# Shaping a minibinder for the ribonuclease P protein

The target is the protein component of ribonuclease P, the enzyme that trims precursor tRNAs, from Candidatus Colwellbacteria. Its site combines hydrophobic strand surfaces with neighbouring helices and lysine-rich loops.

Target sequence: MLSRKYRVPKTVFALPQKKTVYRNGYFIVKTAPNAKTYDRIAVVVSKNISKTAVKRNKIKRIVSKCMEKALQNKKEGKDLIIIAEKKAKDANEKIISEEIEKIIEVIN

Starting binder, 92 residues: FLRSYLKMLKKRAKKKGPVLQDLADKFEKVVASGDYTAENIKYLLAVNDRILNFFLALAYDDSPDYTDADAEMIEQSKKMERVLEAMLAAAQ

Here is the predicted structure of the unmutated complex.
């Protein structure tokens, strides 16, 4: 589970400078500069992915766990908004981990 | 798809307050003009990004007033982004 330091605050969502840097059937990733020396993560799982909060939270936890391994101190950190897509609904942890590894390669 | 999206957006804006209403009005102004220059399409892309972010924030917070209709707006706003990007490419 990510510590609060590494979580994107809700207020960042209103900011206009976000860019989509990656998308596939599992995830869309938007980034914005954050003026810090570390990345922050938000995981968004809409009700279109699953109607049950238990399932949505499971997806959030798996994605957060995988992203936590890739967090690094940097000269210029980014806020990363990771939006679950339709294929993530039925993906197991192994599949989610593999797709997150692809995201880490693209953003680094 | 523009008119259908605008209708859905205006319906949600009545329930979600003045921030979304302002964004809906901005979108409607360009649609009503019918003038889809590259400049106007870029403006719509910026407005639509703010609309998408509004609903993403509701989903992130799992807000008590976040509904299935709000979740549907996320999908519709993503589709609108793709449509506007294609329109921009054709206008340039």
């Amino acid at each position: 589970m990510l510590s609060r330091k590494y979580r994107v605050p809700k207020t960042v969502f209103a900011l206009p400078q976000k860019k989509t840097v990656y998308r596939n059937g599992y995830f869309i990733v938007k980034t914005a500069p954050n003026a810090k020396t570390y990345d922050r993560i938000a995981v968004v799982v809409s009700k279109n992915i699953s109607k049950t909060a238990v399932k949505r939270n499971k997806i959030k936890r798996i994605v957060s766990k995988c992203m936590e391994k890739a967090l690094q101190n940097k000269k210029e950190g980014k806020d990363l908004i990771i939006i679950a897509e339709k294929k993530a609904k039925d993906a197991n942890e192994k599949i989610i981990s593999e797709e997150i590894e692809k995201i880490i390669e693209v953003i680094n | 798809f523009l008119r259908s999206y605008l209708k859905m957006l205006k319906k949600r804006a009545k329930k979600k307050g003045p921030v979304l209403q302002d964004l809906a009005d901005k979108f409607e102004k360009v649609v009503a003009s019918g003038d889809y220059t590259a400049e106007n399409i870029k403006y719509l892309l910026a407005v639509n990004d703010r609309i998408l972010n509004f609903f993403l924030a509701l989903a992130y917070d799992d807000s008590p007033d976040y509904t299935d209709a709000d979740a549907e707006m996320i999908e519709q706003s993503k589709k609108m982004e793709r449509v506007l990007e294609a329109m921009l490419a054709a206008a340039q």

Initially, binder helix 3 lays L56, A57 and Y60 against target F13, while the following loop and helix 4 meet the target loop around K47. All structures and effects on binding here are computed, and none has been tested experimentally. Each trial edits the running best, at first the starting design.

## Trial 1

L52F/Y60F ranks worse than the starting design. Binder F52 gains contact with target K30 and I83. F60 keeps the tyrosine's packing but lacks the hydroxyl that hydrogen-bonds to the backbone of target V8, and binder N53 loses its bond to the backbone of target F13. These losses may outweigh the added packing.

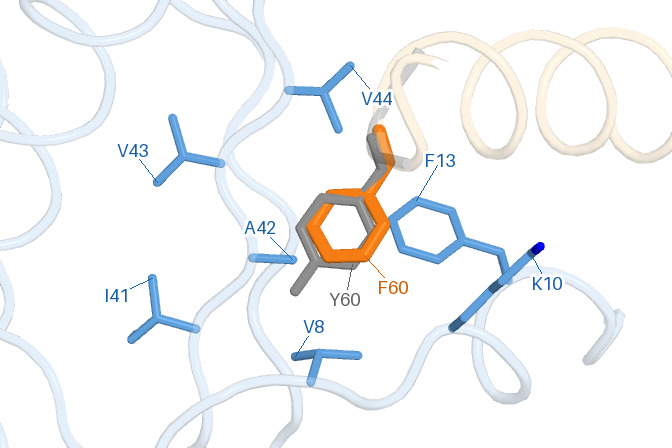
Y60F near target V8, K10 and F13, with the old side chain gray, the new one orange and target residues blue. The close-ups each come from a single predicted structure, whose polar contacts are dashed; the discussion ignores those that don't recur across predictions.

## Trial 2

E72Q/R82K ranks about level with the running best and is not kept. Before and after, binder positions 72 and 82 only graze target N48 and R23, respectively, so these mild edits probably have little to disturb.

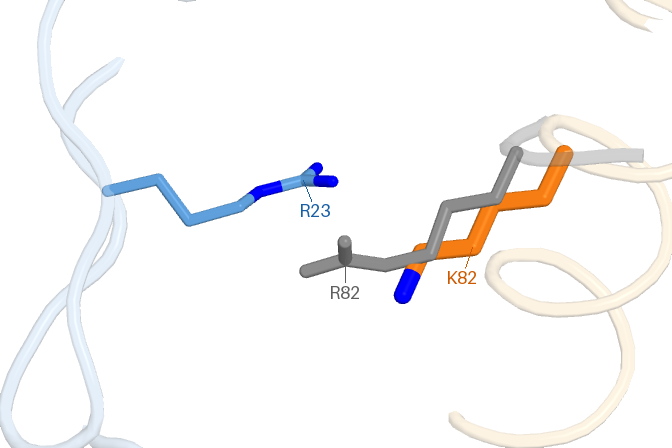
R82K beside target R23.

## Trial 3

N53W/Y66L/K78H leaves the modelled interaction essentially unchanged. Binder W53 trades a hydrogen bond for packing against target F13, K18, K30 and I81. L66 retains only its backbone bond to target K47, and H78 gives up the salt bridge to target E85 while reaching I83. Gains and losses may cancel, and the starting design stays.

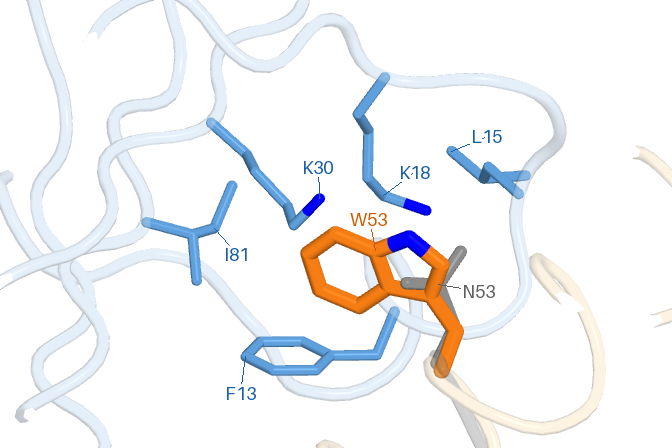
N53W among target F13, K18, K30 and I81.

## Trial 4

A57M/T67W/D68S is a far poorer predicted binder. It cannot be placed reliably on the target, so only the old contacts offer clues. Binder A57 sits against target K10 and F13, where methionine may not fit, and serine cannot reproduce D68's salt bridge with target K51.

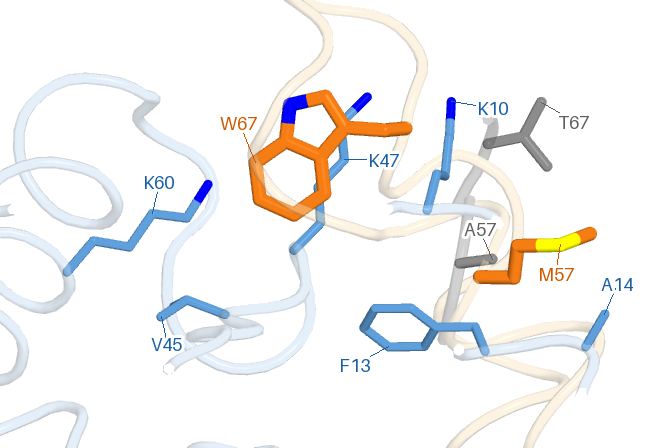
A57M and T67W with target K10, F13 and K47.

## Trial 5

A59N/E72S/K78H ranks far worse, with no dependable bound structure. Binder A59 rests against target S46, where asparagine might crowd the interface. K78H removes a salt bridge but also appeared in the neutral trial 3, so the cause remains uncertain.

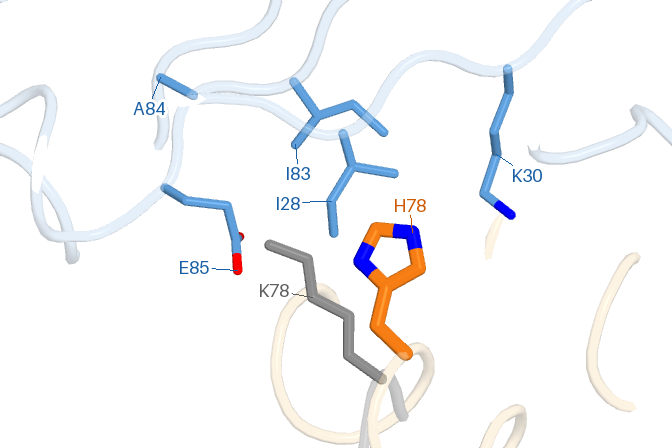
K78H near target I28, I83 and E85.

## Trial 6

With Y60F/A71N, the modelled interaction gets weaker. Binder N71 hydrogen-bonds to target N48 and the backbone of K47, but F60 again lacks the bond to target V8. Binder N53 also loses its hydrogen bond and D68 its salt bridge, and the new polar contacts apparently fail to compensate.

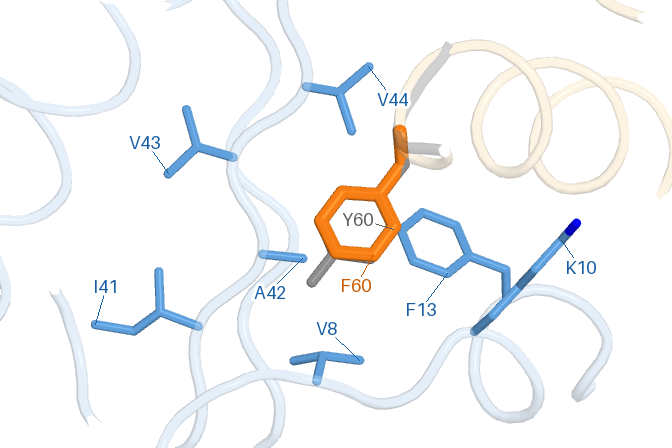
Y60F beside target V8, F13, A42 and V44.

## Trial 7

L56E/Y60F/Y66F is far inferior by the score, and its placement is uncertain. Binder L56 normally covers target F13 and I83, a hydrophobic patch where burying a carboxylate is probably costly. The other edits remove the hydroxyls that bond to the backbones of target V8 and K47.

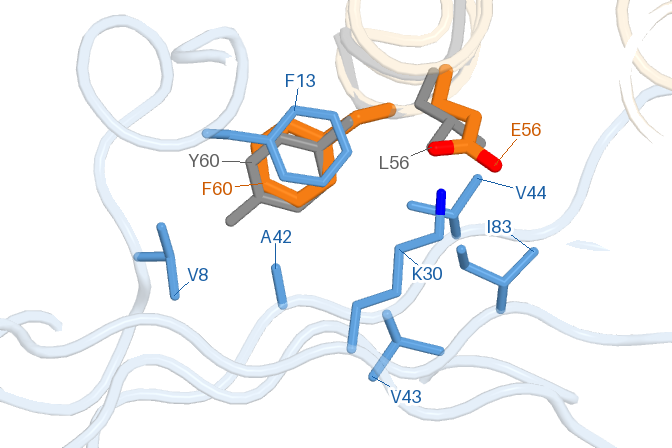
Y60F and L56E with target V8, F13 and I83.

## Trial 8

T67S/A71D/R82K ranks about the same and is set aside. Binder D71 hydrogen-bonds to the backbone of target K47 and N48, and D68 gains a salt bridge to that lysine. Losses seem to balance this: binder N53 and Y66 each give up a hydrogen bond, and D62 parts from target R56.

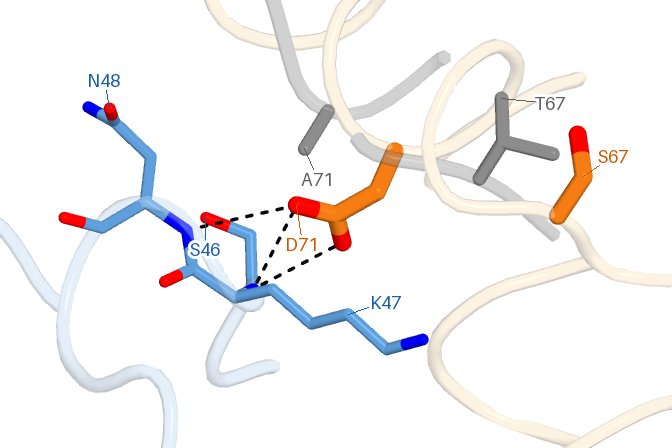
A71D and T67S beside target S46, K47 and N48.

## Trial 9

Y60F/D68W/E81D is a poorer predicted binder. Binder W68 replaces a salt bridge with packing against target K47 and K51, while D81 pairs with target R23. F60 again cannot bond to target V8. Every design carrying Y60F has fallen behind, suggesting that the hydroxyl matters, although the edit has never come alone.

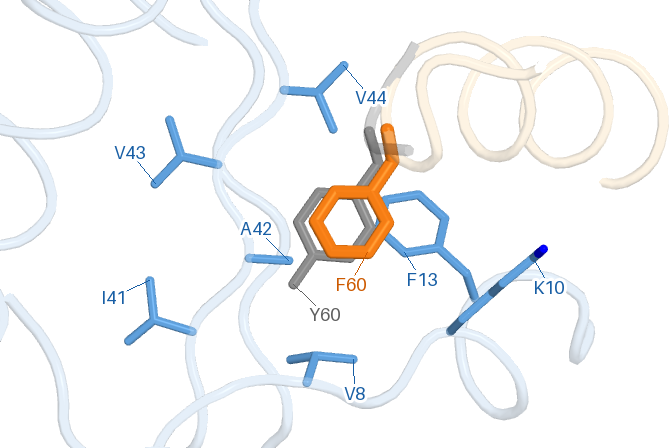
Y60F with target V8, F13, A42 and V44.

## Trial 10

D49K/A57L/A71P ranks far worse and yields no trustworthy complex. Binder D49 pairs with target K30, so lysine could turn attraction into repulsion. Leucine may crowd position 57, while proline could distort helix 4 where A71's backbone bonds to target N48. These possibilities cannot be separated.

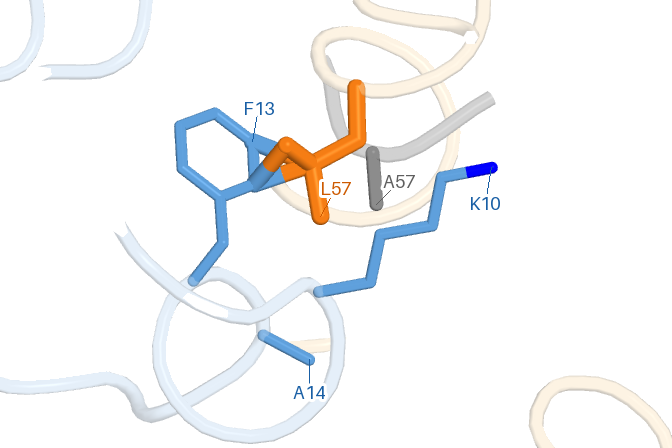
A57L near target K10, F13 and A14.

## Trial 11

Y60V/R82W is a much poorer predicted binder, with no reliable binding geometry. Valine has neither the hydroxyl of binder Y60 nor the ring that spans target K10, F13, A42 and V44. That seems the likelier cause, since binder R82 only brushes target R23, though tryptophan's bulk could contribute.

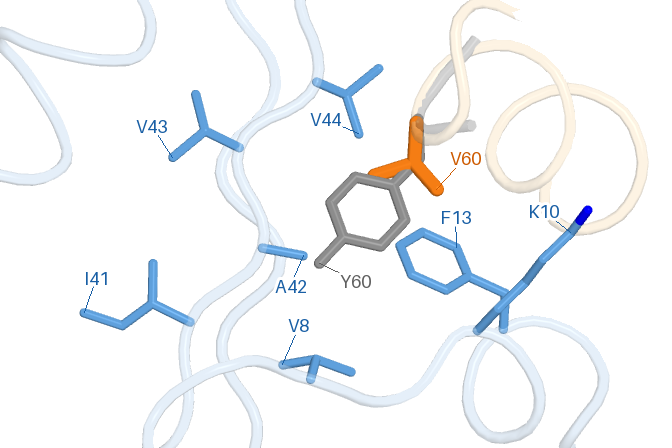
Y60V among target V8, K10, F13, A42 and V44.

## Trial 12

N53W/E81L ranks better and becomes the running best. Binder W53 again spreads over target F13, K18, K30 and I81, whose hydrocarbon portions suit an aromatic ring. L81 makes no lasting contact. Binder D62 gains a salt bridge to target K60, D49 loses its own, and E75 no longer lies near the like-charged target E85. The ring plausibly helps, with its benefit perhaps masked by the accompanying edits in trial 3.

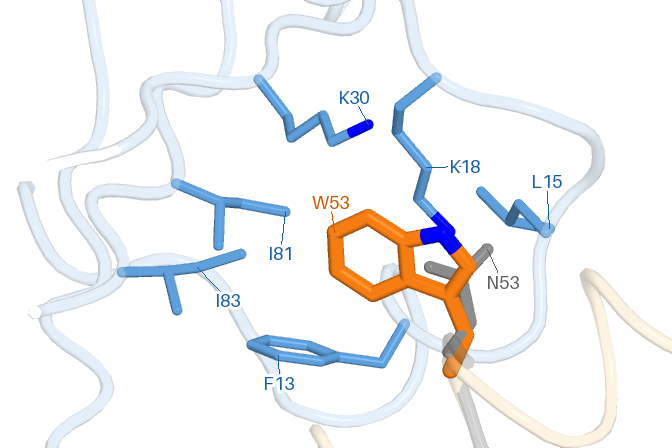
N53W with target F13, K18, K30 and I81.

## Trial 13

With A57L/Y60W, the modelled interaction gets much weaker than in the new running best. Both positions keep their partners, including the hydrogen bond to target V8. Binder D61 loses packing against target K10, and D62 its bridge to target K60. These modest changes hardly explain the drop, though the larger side chains may strain the fit.

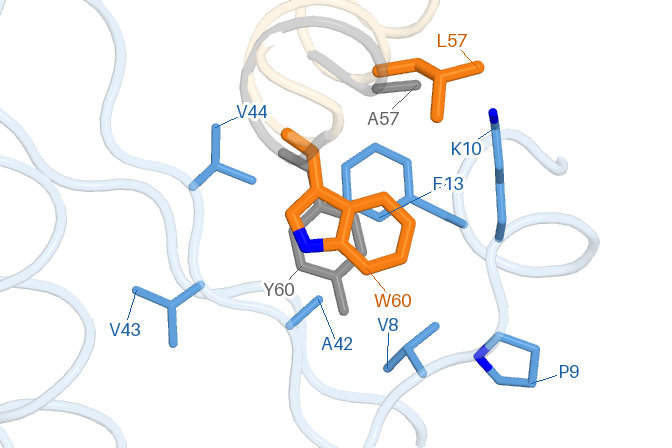
Y60W and A57L near target V8, K10 and F13.

## Trial 14

D49N/W53F/L81E is a far better predicted binder and is carried forward. Binder N49 hydrogen-bonds to the backbone of target K18; its amide can donate a bond, which aspartate cannot. F53 keeps the tryptophan's partners with a smaller ring. The restored E81 forms salt bridges with target R23 and K30, which it lacked in the starting design. Neutralizing position 49 may help K30 pair with it, but no single edit can take the credit.

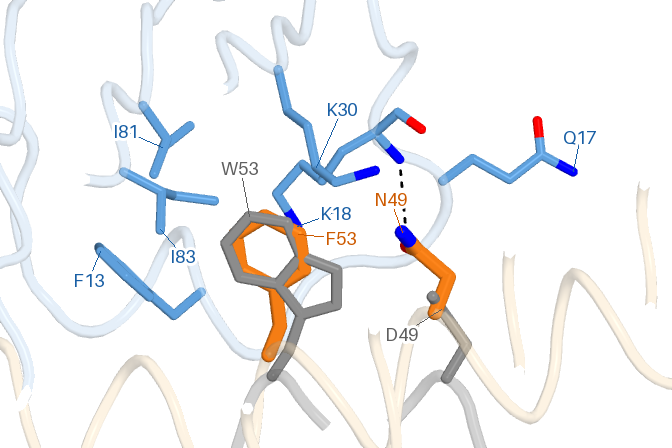
W53F and D49N with target F13, Q17, K18, K30 and I81.

## Trial 15

Y60W/K78V is far inferior to the running best by the score. Binder W60 keeps its contacts and adds target P9. V78 still touches target I28 but cannot form the salt bridge to target E85, and binder N49 loses its hydrogen bond. The lost polar contacts, or a shift caused by the larger ring, may be responsible.

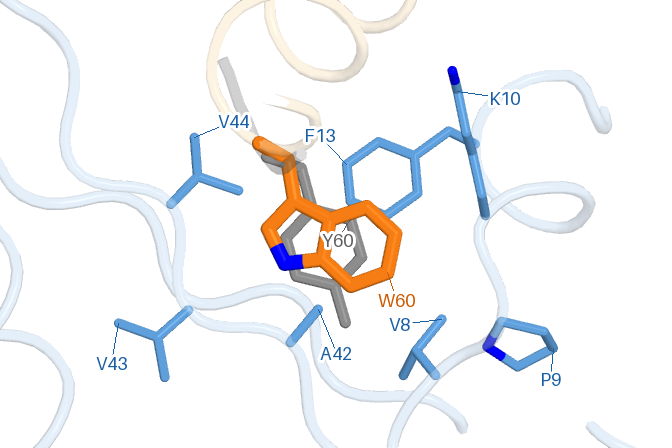
Y60W beside target V8, P9, K10 and F13.

## Trial 16

A71V/E81I ranks far worse. Binder V71 lies against target K47 and N48 but loses the backbone hydrogen bond to N48. Binder I81 forfeits the salt bridges to target R23 and K30, and N49 again loses its bond. Hydrophobic contact appears a poor substitute for these polar links.

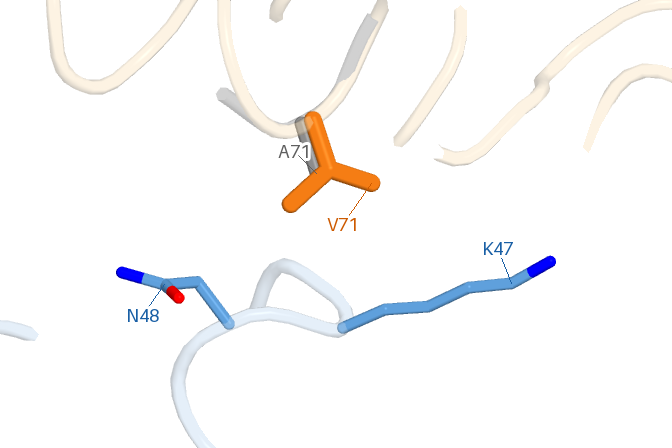
A71V beside target K47 and N48.

## What the target wants

The overall best design comes from trial 14 and ranks far better than the start, with a confidently predicted interface. Its net edits are D49N/N53F.

Final sequence: FLRSYLKMLKKRAKKKGPVLQDLADKFEKVVASGDYTAENIKYLLAVNNRILFFFLALAYDDSPDYTDADAEMIEQSKKMERVLEAMLAAAQ

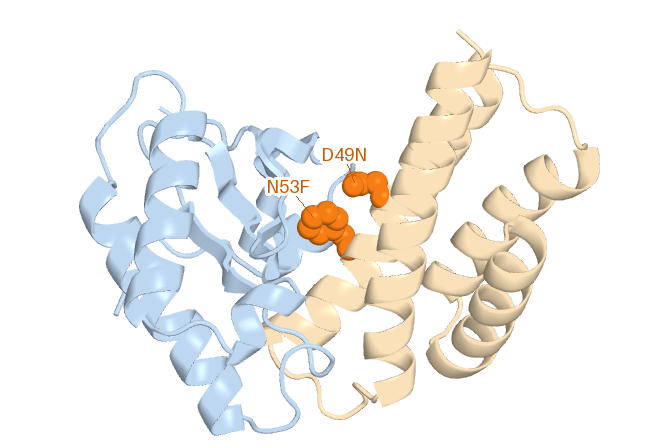
The final complex, with the target pale blue, the binder pale orange and the side chains changed by D49N/N53F as orange spheres.

The predictions favor a hydrophobic face on binder helix 3 centred on target F13: an aromatic ring at 53, leucine at 56, a small alanine at 57 and tyrosine at 60, whose hydroxyl reaches the backbone of target V8.

Around that core, they favor matched polar groups. Binder N49 and Y66 bond to the target backbone, and A71 sits close to target K47 and N48. Acidic binder residues D61, D68 and E81 meet target lysines and R23, while binder K78 pairs with target E85.

Because edits always came in combination, the cautions are inferences. The predictions disfavor replacing binder Y60, enlarging A57, putting a charge at 56 or a positive one at 49, and trading the salt bridges of K78 and E81 in the final interface for aliphatic side chains.